# Nanobody variants against a bacterial UPF0033 domain-containing protein

Target, a bacterial UPF0033 domain-containing protein: MKTQVDACGLSCPQPVLLAMRAMEKAGSGSIEILVDNEASRENVSRAARAKGWAVSVHELDGNKCRLELSK

Starting nanobody, numbered sequentially along the chain: QVQLQESGGGLVQAGGSLRLSCAASGGTSSIDLMAWFRQAPGKAREFAAGIMIRTGMTDYEDSVKGRFTISRDNAKNTMYLQMNSLKPEDTAVYYCAAVVRRVYYVRLPEGEYNYWGKGTQVTVSS

Here is the predicted structure of the unmutated complex.
Amino acid sequence: MKTQVDACGLSCPQPVLLAMRAMEKAGSGSIEILVDNEASRENVSRAARAKGWAVSVHELDGNKCRLELSK
Amino acid sequence: QVQLQESGGGLVQAGGSLRLSCAASGGTSSIDLMAWFRQAPGKAREFAAGIMIRTGMTDYEDSVKGRFTISRDNAKNTMYLQMNSLKPEDTAVYYCAAVVRRVYYVRLPEGEYNYWGKGTQVTVSS
């Protein structure tokens, strides 16, 4: 089961907070998070890796980026 | 303020297909999330598929994943559910639902949805 989070349109720190809540709720598995700016991409990636999740980054149109977190 | 009207239900043999439509009217520009729920006889109403209106991000209940496809036509304010490889256990009343506040998860509990359609019956015979 993959958790689907849409964090587009949010400024720091909201995308990271949504990602951390999703990781805590899931414990392990797969999470997909959409962000729409570079700061969110970097900060969510850093937070996920600090919690032991692998991060895959897929760039999309309109400065959007899909982050796939897996543990 | 938002009104949802489902259509496309009916009787179909197992293995068959149906396409459901949900037409939204009223204050539709504030809709953030739309979903299909279904209620089988004697059971609770359960999430089947959802779609974020702004981004198109989708989620599906495991039992329908790969068989059902949710989509939207924002110009027509209409959401669709393409149901393929139907099984008798898919028999249910299918409800369109919408959220008119900002949300961040594609799948939300039933109580989070602000507006509901009246439902359309789907019956799958063996």

Nothing here is measured in a lab: the structures are computed, and each effect is judged from how a model rates the interface.

## CDR2 and CDR3

The first variant, D59->E/Y104->N/Y105->H, is predicted to impair binding relative to the starting nanobody, our parent. It lengthens an acidic side chain in CDR2 and exchanges two CDR3 tyrosines for smaller polar residues. Neither design docks convincingly, so there are no contacts to explain the difference.

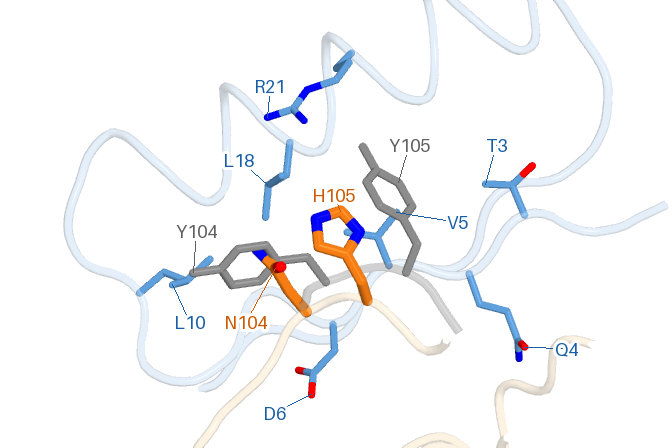
Binder Y104->N/Y105->H near target V5, D6 and L18, with old side chains gray, new ones orange and target residues blue. The close-ups each come from a single predicted structure, whose polar contacts are dashed; the text goes by what most predictions agree on, which may be fewer bonds.

D59->L/R102->S/Y104->H is also predicted to impair binding. Two charges and a tyrosine ring go at once, and with the placement still uncertain, I cannot tell which matters.

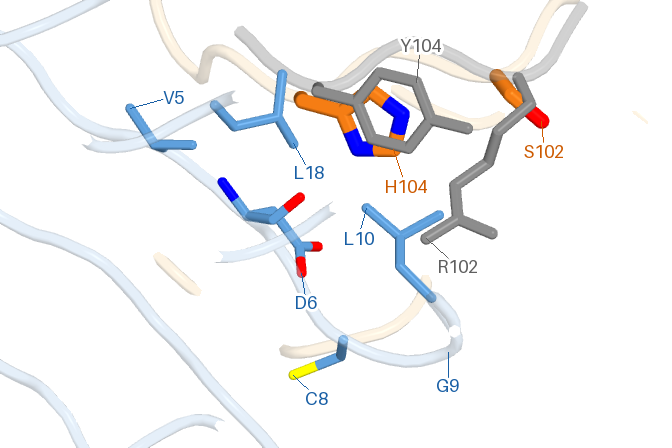
Binder Y104->H/R102->S, with target D6, C8, L10 and L18.

On its own, R102->G is predicted to destabilize the complex. Glycine removes a positive side chain and makes CDR3 more flexible. Either could be the cost, but there is no reliable pose to check.

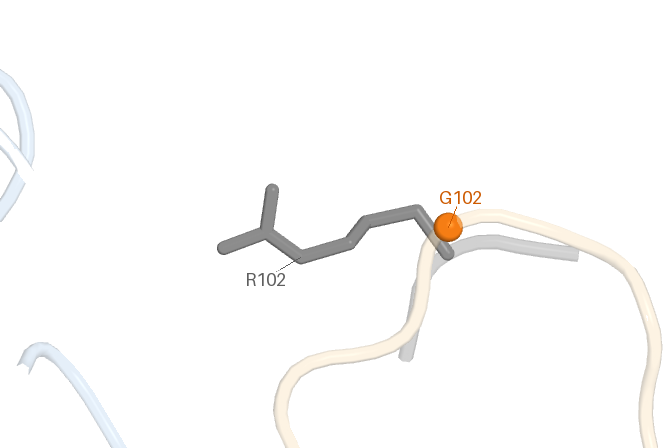
Binder R102->G, with the old binder overlaid on the new pose and no target residue close enough to draw.

With R54->T/R102->E, the prediction is again impaired binding. CDR2 loses a positive charge and CDR3 has one reversed, while the docking remains unresolved. The starting nanobody stays the parent.

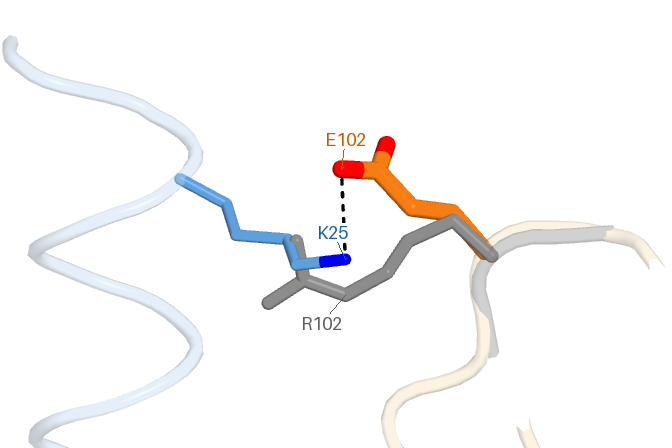
Binder R102->E and target K25, with the old binder overlaid on the new pose.

T55->R/Y104->R/Y105->Q is predicted to destabilize the complex too. Adding two arginines at the expense of a threonine and a tyrosine, with glutamine beside them, yields no dependable pose and thus no structural explanation.

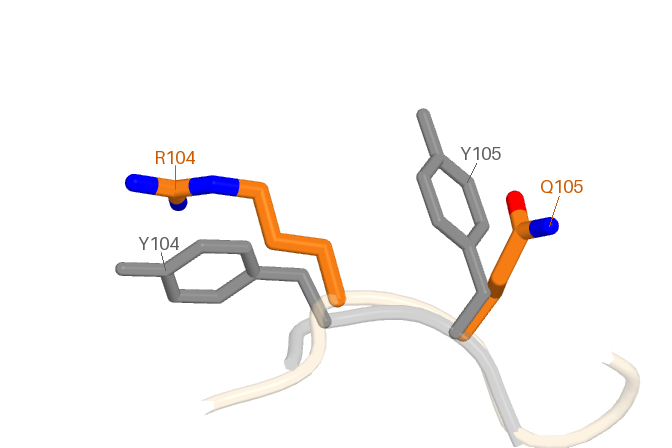
Binder Y104->R/Y105->Q, with the old binder overlaid on the new pose and no target residue within drawing range.

## CDR2 and the target strand around Q4

D59->S is predicted to improve binding greatly, and this variant becomes the parent. A well-defined complex appears, in which binder S59 hydrogen-bonds to target Q4. Both CDR2 and CDR3 lie along the target strand running from T3 to D6.

Serine offers a small, neutral hydroxyl to the glutamine's polar groups, and I infer that it fits here better than a charged aspartate. The earlier glutamate and leucine would agree with that, although both came with other replacements.

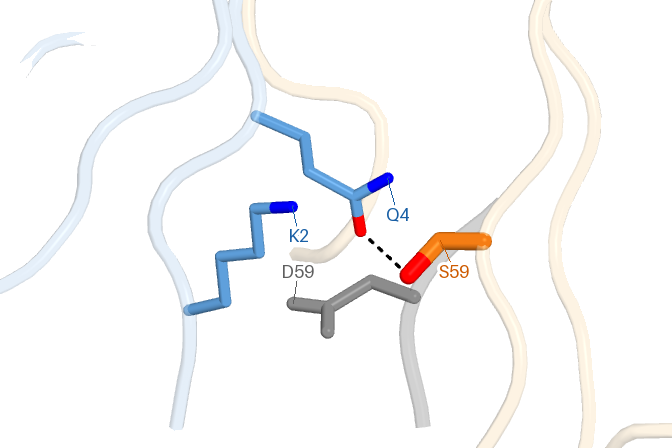
Binder D59->S, with target K2 and Q4.

M57->Q/T58->L is predicted to destabilize the complex severely. In the parent, binder M57 lies across target Q4, V5, D6, E32 and L34, and the backbone of binder T58 hydrogen-bonds to Q4. The variant loses its defined pose. Glutamine has about the reach of methionine, but its polar amide may suit the surface around L34 poorly. Leucine at 58 could also be responsible.

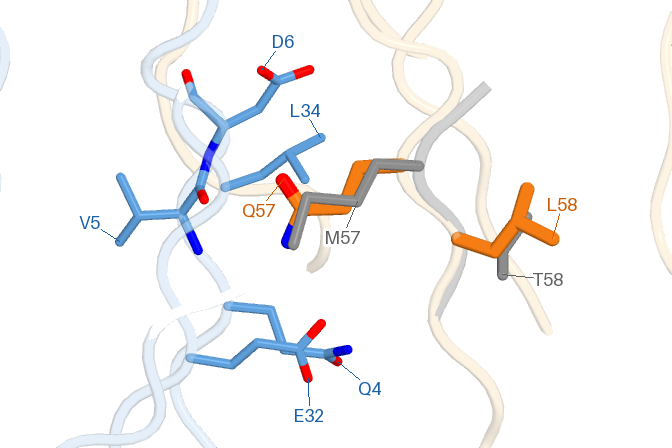
Binder M57->Q/T58->L overlaid on the parent's pose, with target Q4, V5, D6, E32 and L34.

For M57->L/Y105->F, binding is predicted to be strongly impaired. Binder F105 still rests against target T3 and V5 as the tyrosine did, whereas L57 keeps only D6 from methionine's broad footprint. That suggests a shorter, branched side chain cannot span the patch, though the missing hydroxyl at 105 may contribute.

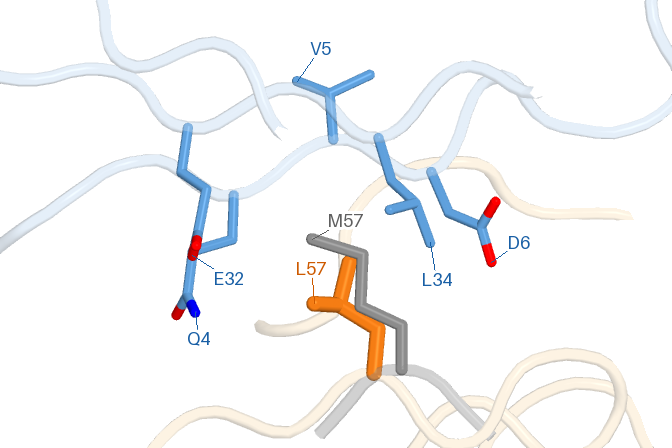
Binder M57->L, with target Q4, V5, D6, E32 and L34.

## CDR3, the strand edge and the neighboring helix

Y104->R is predicted to destabilize the complex sharply. Binder Y104 makes a backbone-to-backbone hydrogen bond with target D6 and sets its ring against L10, in a loop, and L18, in a helix. With arginine, the nanobody no longer settles in a reliable position. A flexible, charged side chain is probably a poor partner for two leucines, and without the ring the backbone pairing may be harder to hold.

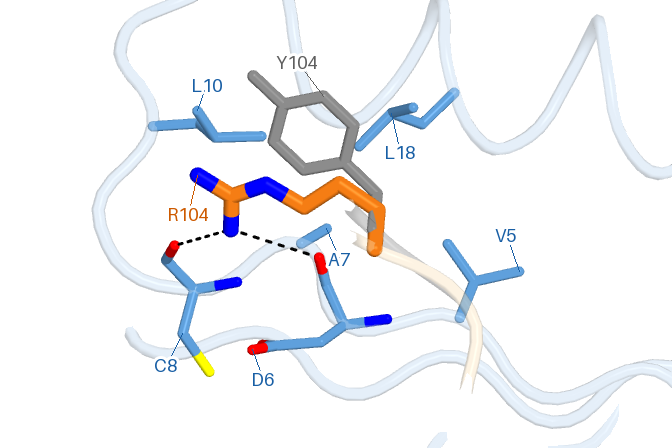
Binder Y104->R, with target D6, L10 and L18 among the surrounding residues.

V106->L/G111->S is predicted to improve binding and is carried forward. Like the valine, binder L106 pairs its backbone with target Q4 and packs against that residue. Position 111 has no lasting target contact before or after, while over in CDR2, binder T55 gains contact with target K64. Leucine might seat the nanobody a little differently, or serine might restrain CDR3, but the two effects cannot be separated.

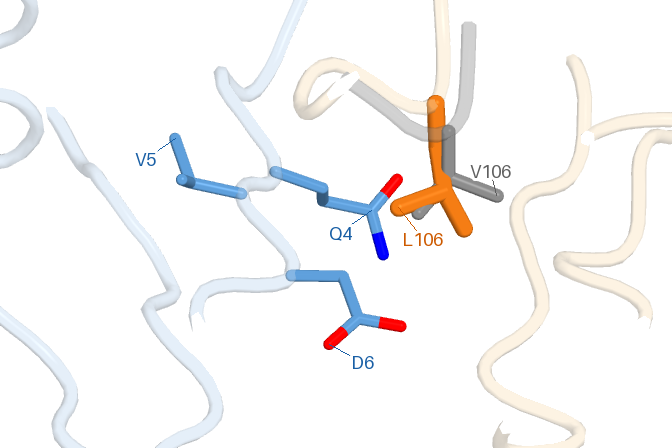
Binder V106->L, with target Q4, V5 and D6.

The single replacement Y105->H is predicted to impair binding. Binder Y105 covers target T3 and V5, but histidine retains only V5. The hydrogen bond from binder R102 to the backbone of target C8 also disappears. The larger, less polar tyrosine ring seems to cover the strand better and may help position the rest of the loop.

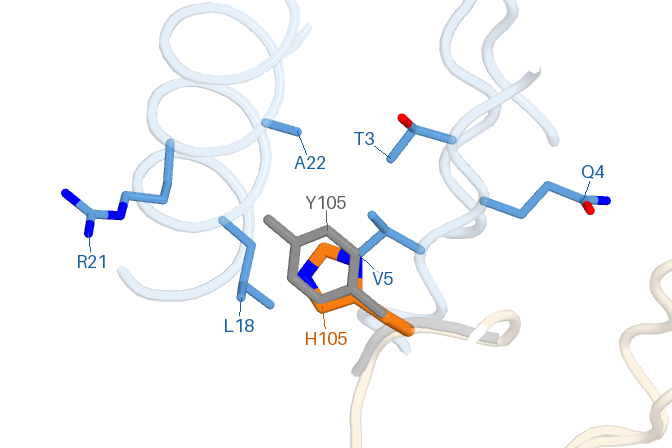
Binder Y105->H, with target T3, V5, L18, R21 and A22.

## Around the contact surface

D32->Y/V100->T/L108->I is predicted to stabilize the complex, making this the new parent. None of these binder positions, one in CDR1 and two in CDR3, touches the target consistently in either design, so the contacts do not explain the gain. An indirect effect on loop shape is possible.

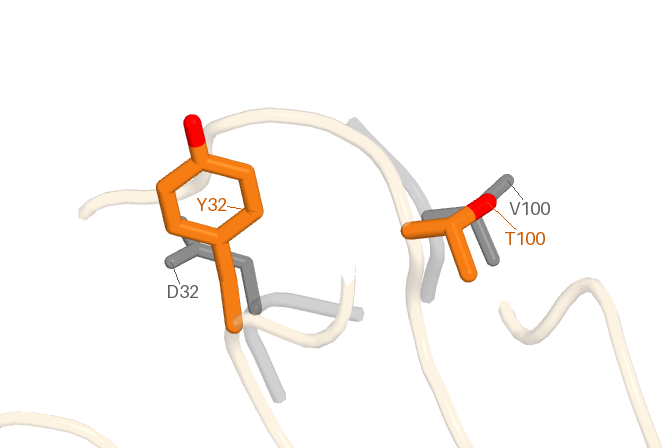
Binder D32->Y/V100->T, with no target residue near enough to show.

## Both loops around target Q4 and D6

M52->F/T55->S/L106->V is predicted to impair binding substantially. In the parent, binder M52 leans on target D6, while T55 hydrogen-bonds to D6 and nestles among D6, C8, L34 and K64. No trustworthy pose survives the replacements. Valine at 106 supported one in an earlier parent, so I suspect CDR2: phenylalanine may crowd D6, and serine lacks threonine's methyl group for packing. Neither is tested alone.

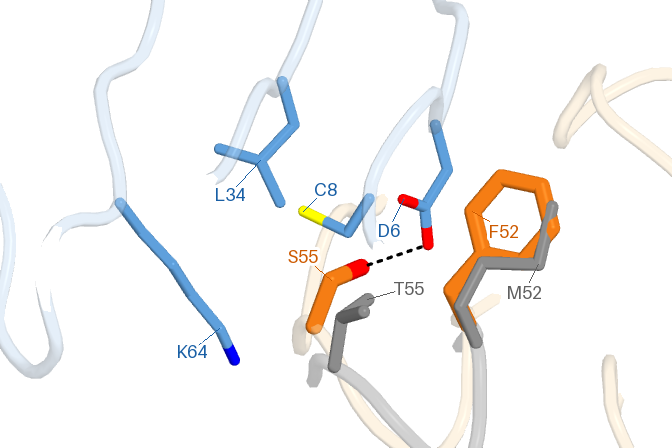
Binder T55->S/M52->F, with target D6, C8, L34 and K64.

Y104->F/L106->F is predicted to destabilize the complex. Binder F104 preserves the backbone bond to target D6 and the packing on L10 and L18, so those contacts do not require the hydroxyl. F106 still touches target Q4 but loses its backbone hydrogen bond, and a new salt bridge from binder R102 to target D6 evidently does not compensate. A bulky ring at 106 may pry the paired strands apart, although position 104 could share the cost.

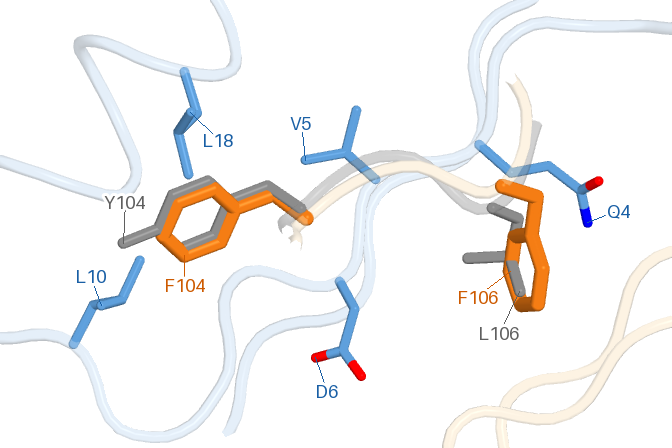
Binder Y104->F/L106->F, with target Q4, V5, D6, L10 and L18.

A large impairment of binding is predicted for M57->F/R107->M. Binder F57 touches the same target residues as methionine, and M107 meets target M1 just as arginine did, so the contacts leave the loss unexplained. A rigid ring may fit less closely at 57, or the charge at 107 may matter.

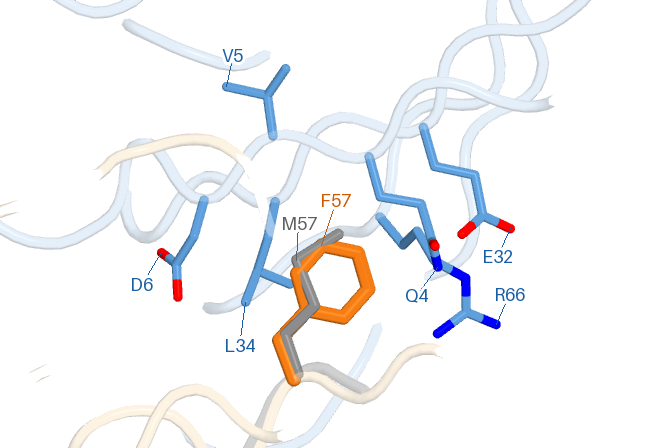
Binder M57->F, with target Q4, V5, D6, E32, L34 and R66.

T55->E is predicted to destabilize the complex markedly. Binder T55 gave target D6 a hydrogen-bond partner while fitting against C8, L34 and K64; with glutamate, the placement becomes uncertain. A longer, negative side chain would probably repel D6 and crowd the site, outweighing any attraction to K64.

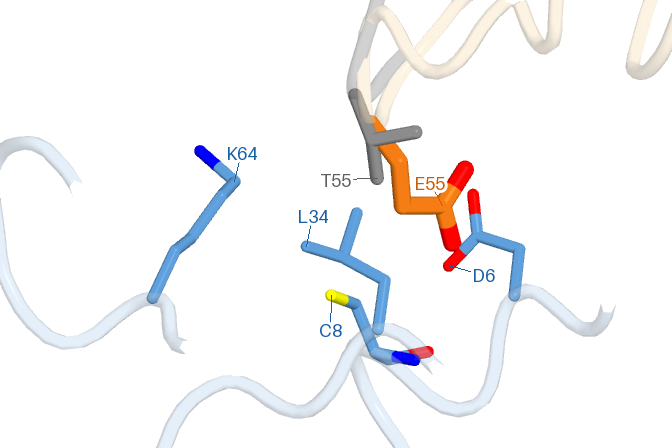
Binder T55->E overlaid on the parent's pose, with target D6, C8, L34 and K64.

R102->E/Y105->N/L106->G is predicted to impair binding heavily. The parent uses these positions to hydrogen-bond to the backbone of target C8, cover T3 and V5, and pair with Q4, respectively. The variant has no credible pose. Reversing a charge, removing a ring and loosening the paired backbone could each contribute.

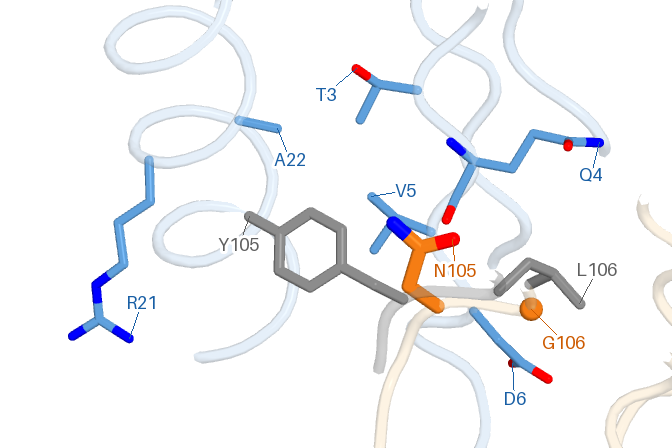
Binder Y105->N/L106->G overlaid on the parent's pose, with target T3, Q4, V5, D6, R21 and A22.

## The assembled interface

The best design overall carries D32->Y/D59->S/V100->T/V106->L/L108->I/G111->S. It has a confidently modelled interface and is predicted to bind far better than the starting nanobody.

Its sequence: QVQLQESGGGLVQAGGSLRLSCAASGGTSSIYLMAWFRQAPGKAREFAAGIMIRTGMTSYEDSVKGRFTISRDNAKNTMYLQMNSLKPEDTAVYYCAAVTRRVYYLRIPESEYNYWGKGTQVTVSS

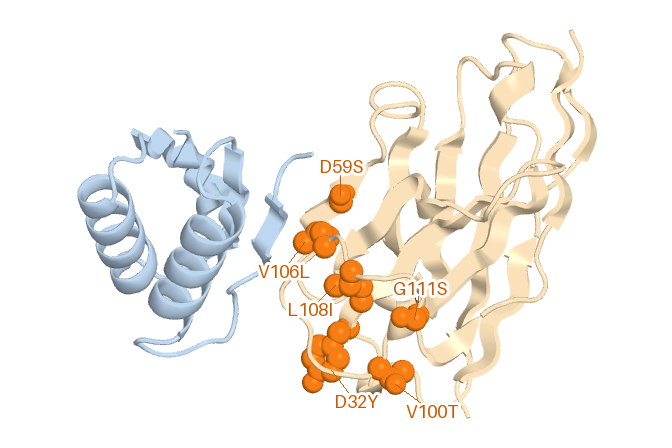
The whole final complex, with the target pale blue, the binder pale orange and side chains that differ from the start as orange spheres.

The predictions favor a binder that holds the target's T3 to D6 strand with both loops. In CDR2, they favor a small, neutral hydrogen-bonding residue at 59 facing Q4, and threonine at 55 beside D6. These two positions have the clearest evidence, each from a single replacement. Flexible methionines at 57, spanning Q4 to L34, and at 52, against D6, also appear preferred, along with T58, though they change only in combinations.

In CDR3, the predictions favor backbone pairing from binder 104 and 106 to target D6 and Q4. The preferred side chains are an aromatic ring at 104 against L10 and L18, tyrosine at 105 over T3 and V5, and a medium aliphatic residue at 106. Arginines at 102 and 107 reach target C8 and M1.

The modelled results argue against acidic residues at binder 55 and 59, arginine at 104, histidine at 105 and glycine at 102, and more tentatively against phenylalanine or glycine at 106.